# Fitting a nanobody to a Sphingomonas ferredoxin

The site on this (2Fe-2S) ferredoxin from Sphingomonas posed a problem of mixed chemistry. Methionines and leucines lay beside a glutamate and loops with exposed backbone. Covering nonpolar groups is generally rewarding, but taking water from polar ones is costly unless they find new partners.

Target sequence: MPSITYIQQDGVAVSADALPLMTLMETALMGGVDGIIGTCGGICSCATCHVWIDPAWADRLEAPNAEEAEMIEGLVHRQPTSRLGCQVALNEALDGLIVRVPPAE

Starting nanobody (VHH) sequence: EVQLVESGGGLVQAGGSLRLFCAASGFTFRPKYTAWLRQAPGKRREWVALIYREDLIYYADSVKDRFTISRDNAKNTVSLQMNSLKPEDTAIYFCARLYGGSAFLWGQGTQVTVSS

All structures were predicted, and all changes in binding came from a computational model's assessment of them, not from measurement. Numbering is sequential along each chain and follows no antibody scheme.

In the starting model, the binder's CDR1 lay against target residues P20, L21, M22, E26 and M30, and CDR2 met L19 and L21. CDR3 covered the target's helical M25, E26, L29 and M30, while framework residues also reached M30.

## 1. L98->F

Predicted affinity increased with L98->F in CDR3, and the substitution was kept. Leucine had rested against target E26 and M30; phenylalanine retained both and reached L29, probably because its broader ring covered more of the helix. Nearby, binder Y52 replaced Y33 in hydrogen bonding to the backbone of target P20.

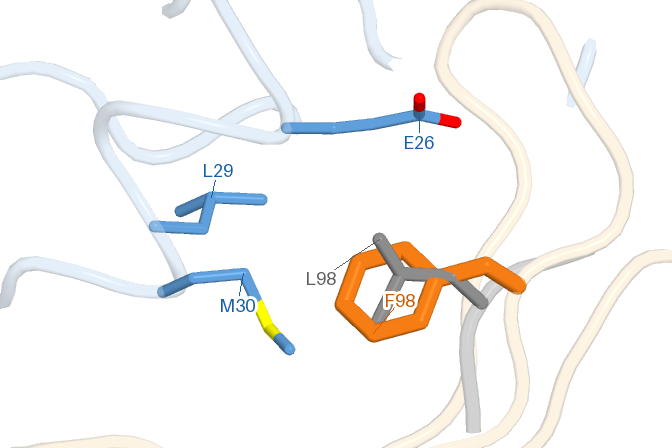
L98->F beside target E26, L29 and M30, with the old side chain gray, the new one orange and target residues blue. Each close-up shows one of several predicted models, with close polar atoms joined by dashes; some don't hold up in repeat predictions, and the text doesn't count them.

## 2. L50->M and F104->L

Pairing L50->M in CDR2 with F104->L in CDR3 was computed to be strongly unfavorable, and both were dropped. L50 had grazed target L19, M22 and M30, while F104 lay against L29 and G38. The variant could not be placed reliably, and this step alone could not apportion the blame.

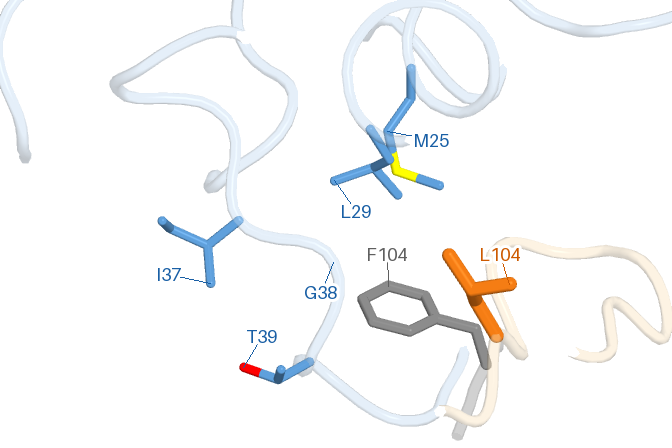
F104->L with target M25, L29, I37, G38 and T39.

## 3. A103->S

A103->S in CDR3 was predicted to impair binding and was discarded. Alanine had sat against target G42, whereas the more polar serine found no lasting partner. Binder Y52 also lost its hydrogen bond to target P20, and binder F98 its contact with M30, suggesting a wider shift in fit.

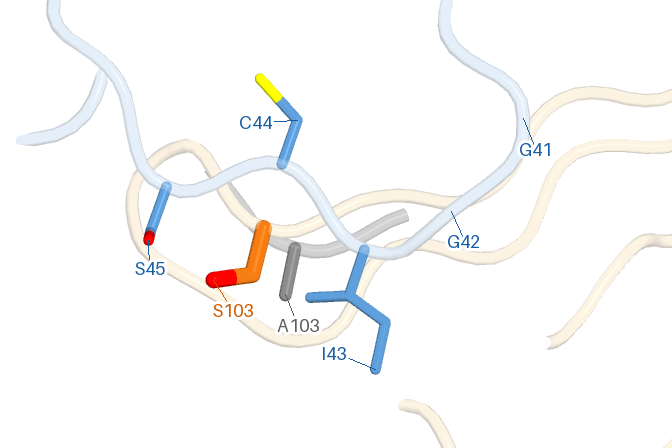
A103->S beside the target stretch from G41 to S45.

## 4. Y33->F

Y33->F in CDR1 was far superior by the score and joined F98 in the best design so far. The ring still met target M22 and E26 and now touched M30 too, although binder Y52 left target L21. Removing the hydroxyl plausibly let the ring settle between the methionines without burying a polar group.

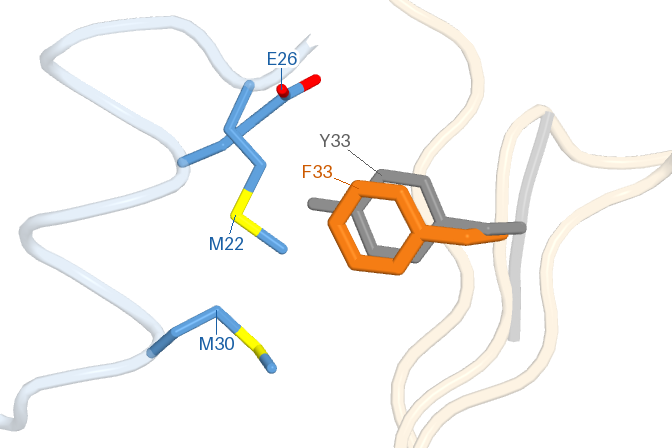
Y33->F with target M22, E26 and M30.

## 5. Y52->H and S102->P

Predicted affinity decreased when Y52->H in CDR2 was combined with S102->P in CDR3, so neither stayed. Histidine gave up tyrosine's hydrogen bond to the target P20 backbone and only brushed L21. Proline kept serine's contact with target C86 but lost C44. Binder F33 and L50 also lost packing, and either substitution could have been responsible.

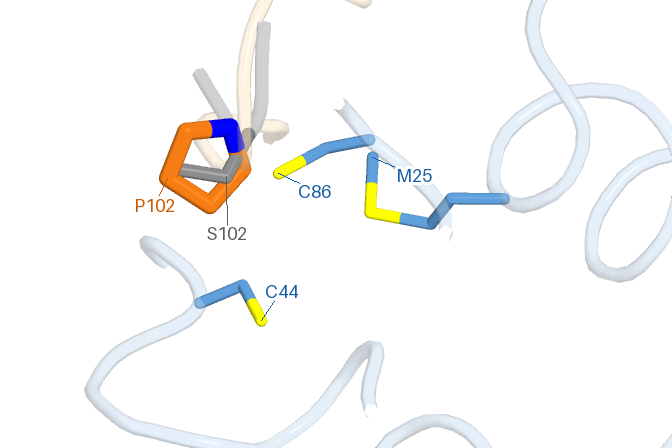
S102->P with target M25, C44 and C86.

## 6. F104->N

F104->N was predicted to impair binding severely and was rejected. Phenylalanine had covered target M25, L29 and G38; asparagine instead formed a hydrogen bond to the G38 backbone. Binder K32 and S102 lost packing against target L21 and C86, respectively. In this setting, the new bond apparently could not repay the lost contact.

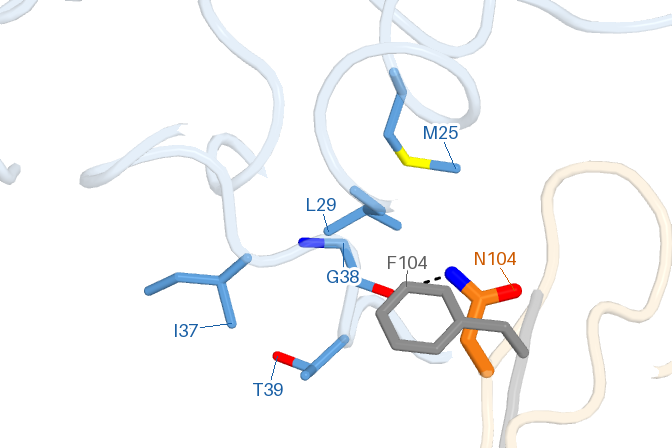
F104->N with target M25, L29, I37, G38 and T39.

## 7. A103->S

Repeated with F33 now present, A103->S left predicted affinity essentially unchanged and was not adopted. A faint contact with target G42 gave way to one with I43, and binder F104 reached target I37. Alanine was less engaged here than in step 3, so there may have been less to lose.

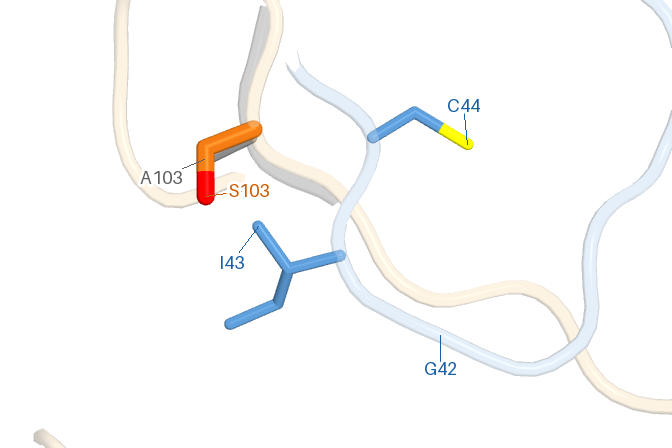
A103->S with target G42, I43 and C44.

## 8. F104->L

On its own, F104->L was far inferior by the score, and phenylalanine stayed. Leucine lost target M25 and only skimmed L29 and G38, while binder F33 slipped from target M30. Nonpolar character alone evidently could not replace the ring's reach and shape. This substitution might also have sufficed to explain step 2.

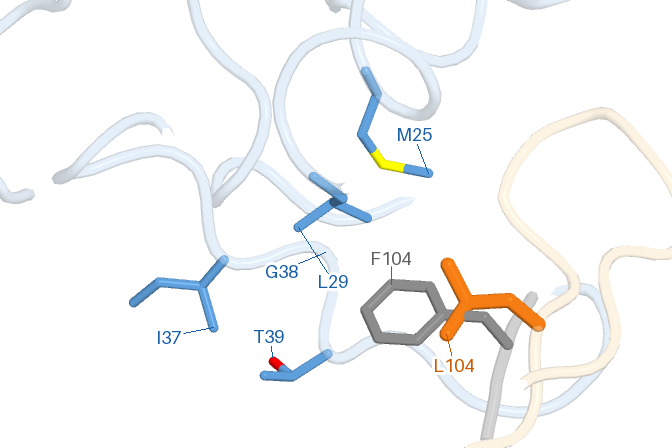
F104->L beside target M25, L29 and I37 to T39.

## 9. A103->M

A103->M was computed to be roughly neutral and was set aside. Like alanine, methionine made only glancing contact with target G42, so its extra length seemed to find nothing to cover.

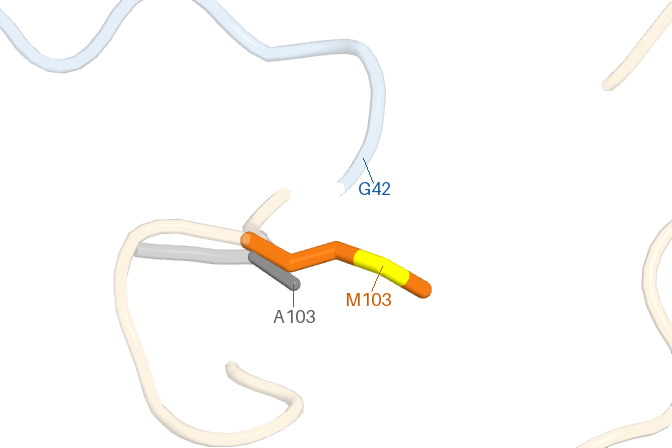
A103->M beside target G42.

## 10. F98->K

Predicted affinity decreased sharply with F98->K, which was discarded. The ring had spanned target E26, L29 and M30, and no dependable binding arrangement emerged for the variant. Lysine could in principle pair with E26, but placing a charge against leucine and methionine probably cost more.

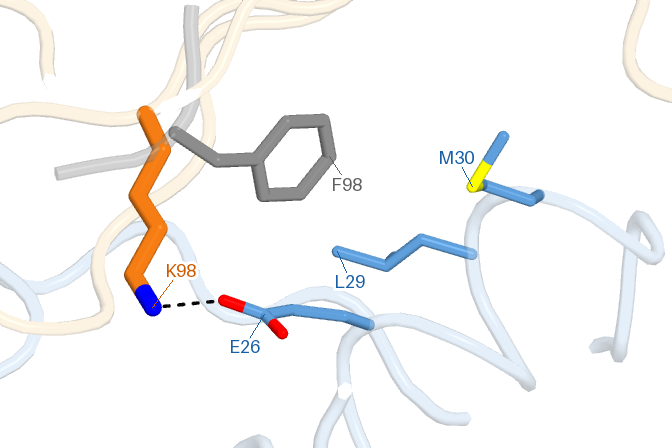
F98->K with target E26, L29 and M30.

## 11. Y58->W

Y58->W in CDR2 was computed to be highly unfavorable, so tyrosine remained. It had rested on target L19 and P20. The larger indole may not have fitted against this loop, although the variant's placement was too uncertain to confirm that.

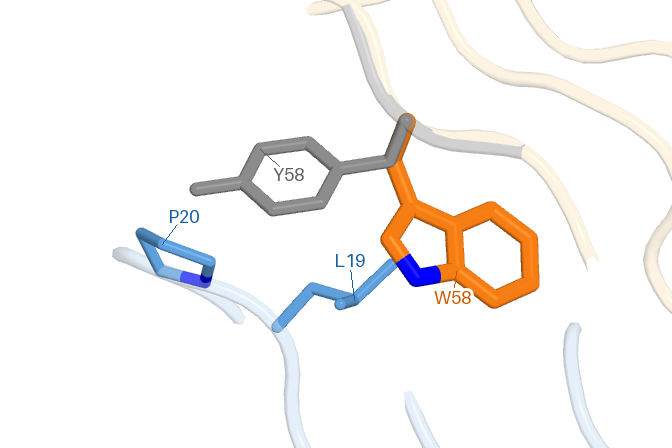
Y58->W near target L19 and P20, with the variant laid onto the earlier design's pose.

## 12. Y52->K and F104->W

Together, Y52->K and F104->W were predicted to impair binding greatly, and neither was retained. Y52 had bonded to the target P20 backbone, and F104 had covered M25, L29 and G38. Without a trustworthy model of the new complex, the effects of added charge and added bulk could not be separated.

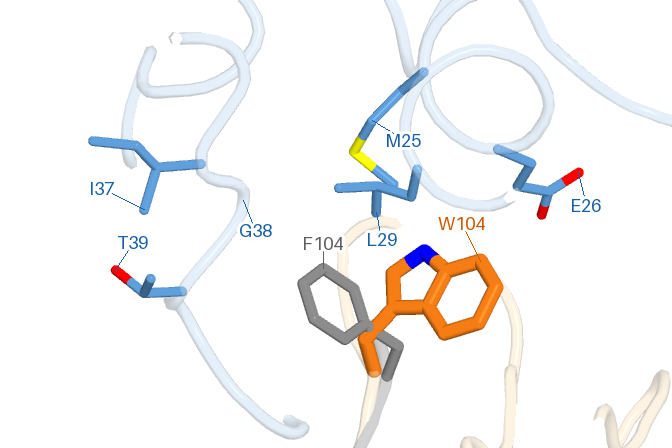
F104->W near target M25, E26, L29 and I37 to T39, with the variant superimposed on the earlier design's pose.

## 13. A35->F and F98->Y

The combination of A35->F in CDR1 and F98->Y was far inferior by the score and was dropped. Both original residues had touched target M30, with F98 also meeting E26 and L29. Crowding at M30 or burial of the new hydroxyl were plausible causes, but the prediction settled on no clear arrangement.

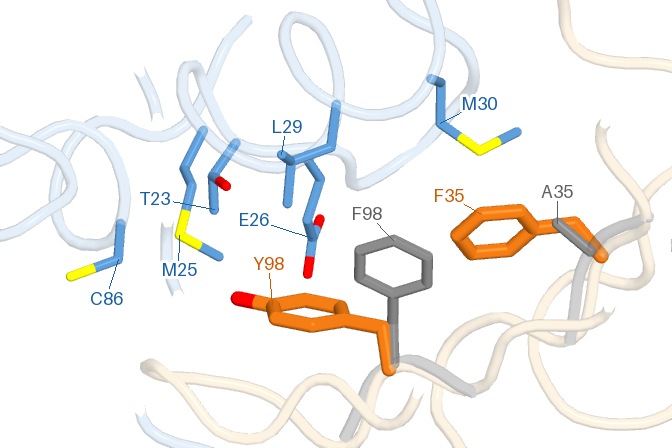
A35->F and F98->Y near target residues including E26, L29 and M30, with the variant laid onto the earlier design's pose.

## 14. K32->S

K32->S in CDR1 brought a large decrease in predicted affinity, and lysine was retained. It had formed a salt bridge with target E26 and a hydrogen bond to the L21 backbone, while lying against both residues. Serine held no consistent contact, presumably lacking the reach and charge. Binder W47, Y58 and F104 lost some packing as well.

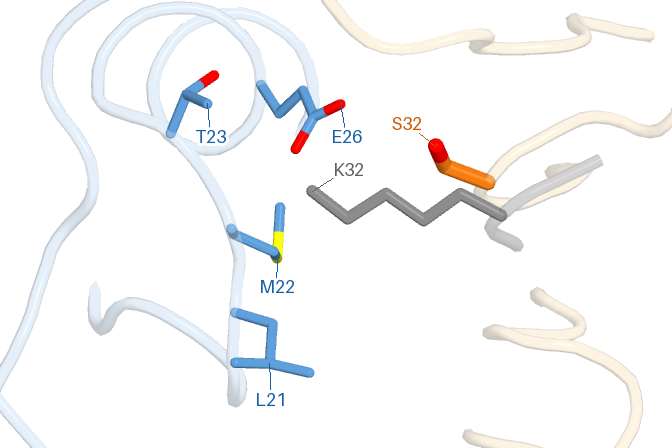
K32->S with target L21, M22, T23 and E26.

## 15. L56->E and F104->N

L56->E in CDR2 together with F104->N was predicted to improve binding, and both entered the best design so far. Neither leucine nor glutamate at 56 engaged the target steadily. N104 traded the ring's packing for light contacts with target M25, L29, I37, G38 and T39, and binder S102 lost target C44.

The contacts did not explain the gain. F104->N alone had been very unfavorable on the same parent in step 6, so E56 made the difference in the presence of N104. Whether it would also have helped alongside F104 was not tested.

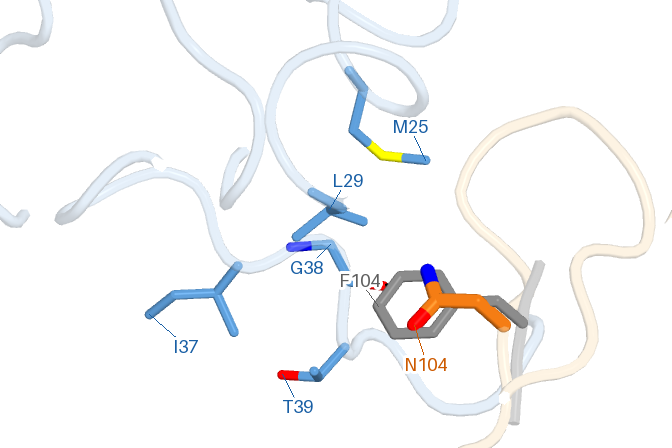
F104->N beside target M25, L29 and I37 to T39.

## 16. F33->Q and N104->K

F33->Q with N104->K was computed to be strongly unfavorable, and the pair was rejected. Glutamine lost target M30 and merely brushed P20, L21, M22 and E26, while lysine lay against L29 and G38. Binder K32 lost its packing and its hydrogen bond to target L21. A loosened CDR1 was a plausible cause, though neither substitution was tested alone.

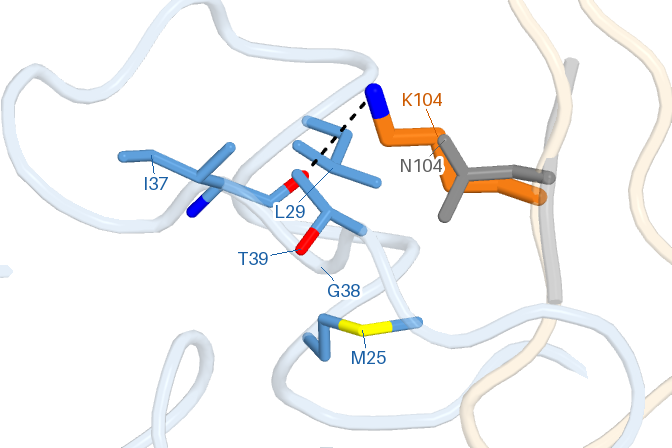
N104->K with target M25, L29, I37, G38 and T39.

## 17. Y58->H

Y58->H was about equal by the score and was not carried forward. Histidine kept tyrosine's contact with target P20 but lost L19. Taken with step 11, this suggested that the position tolerated a smaller ring more readily than a larger one.

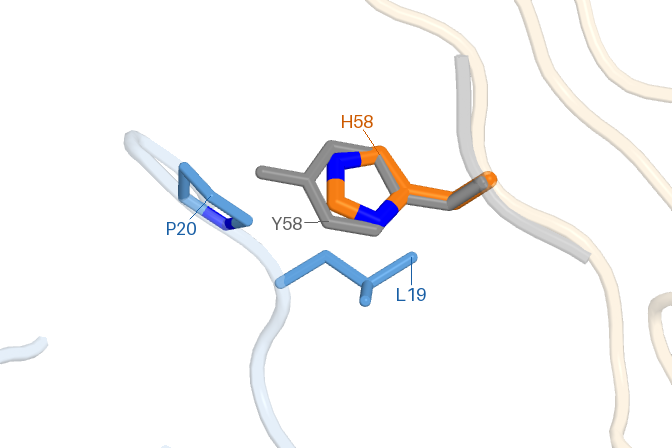
Y58->H with target L19 and P20.

## The final design and what this target wants

The overall best design carried Y33->F, L56->E, L98->F and F104->N. Its predicted affinity was far above that of the start, and its interface was modelled with confidence.

Final sequence: EVQLVESGGGLVQAGGSLRLFCAASGFTFRPKFTAWLRQAPGKRREWVALIYREDEIYYADSVKDRFTISRDNAKNTVSLQMNSLKPEDTAIYFCARFYGGSANLWGQGTQVTVSS

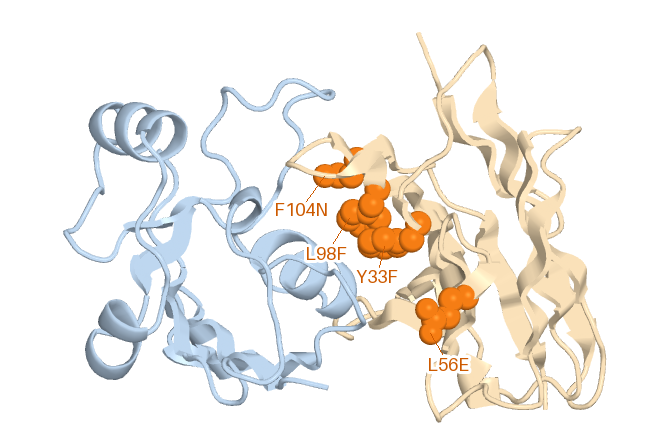
The final complex, with the target pale blue, the binder pale orange and side chains that differ from the start as orange spheres.

The predictions favored phenylalanine at binder positions 33 and 98, together covering target M22, E26, L29 and M30. Beside them, a long, positive side chain at 32 satisfied target E26 and the L21 backbone. Binder A35, L37 and W47 completed the surroundings of target M30, although the latter two were never varied. Along the target's L19 and P20 loop, the favored design offered L50, a hydrogen bond from Y52, and tyrosine at 58, where histidine did about as well.

Binder position 104 depended on context: phenylalanine was preferred to leucine or asparagine alongside L56, and asparagine was favored only with E56. Position 103 offered no gain. The predictions argued against lysine at 98, serine at 32 and tryptophan at 58. Less certainly, since they were tested only in pairs, they also argued against bulk at 35, glutamine at 33 and replacing Y52.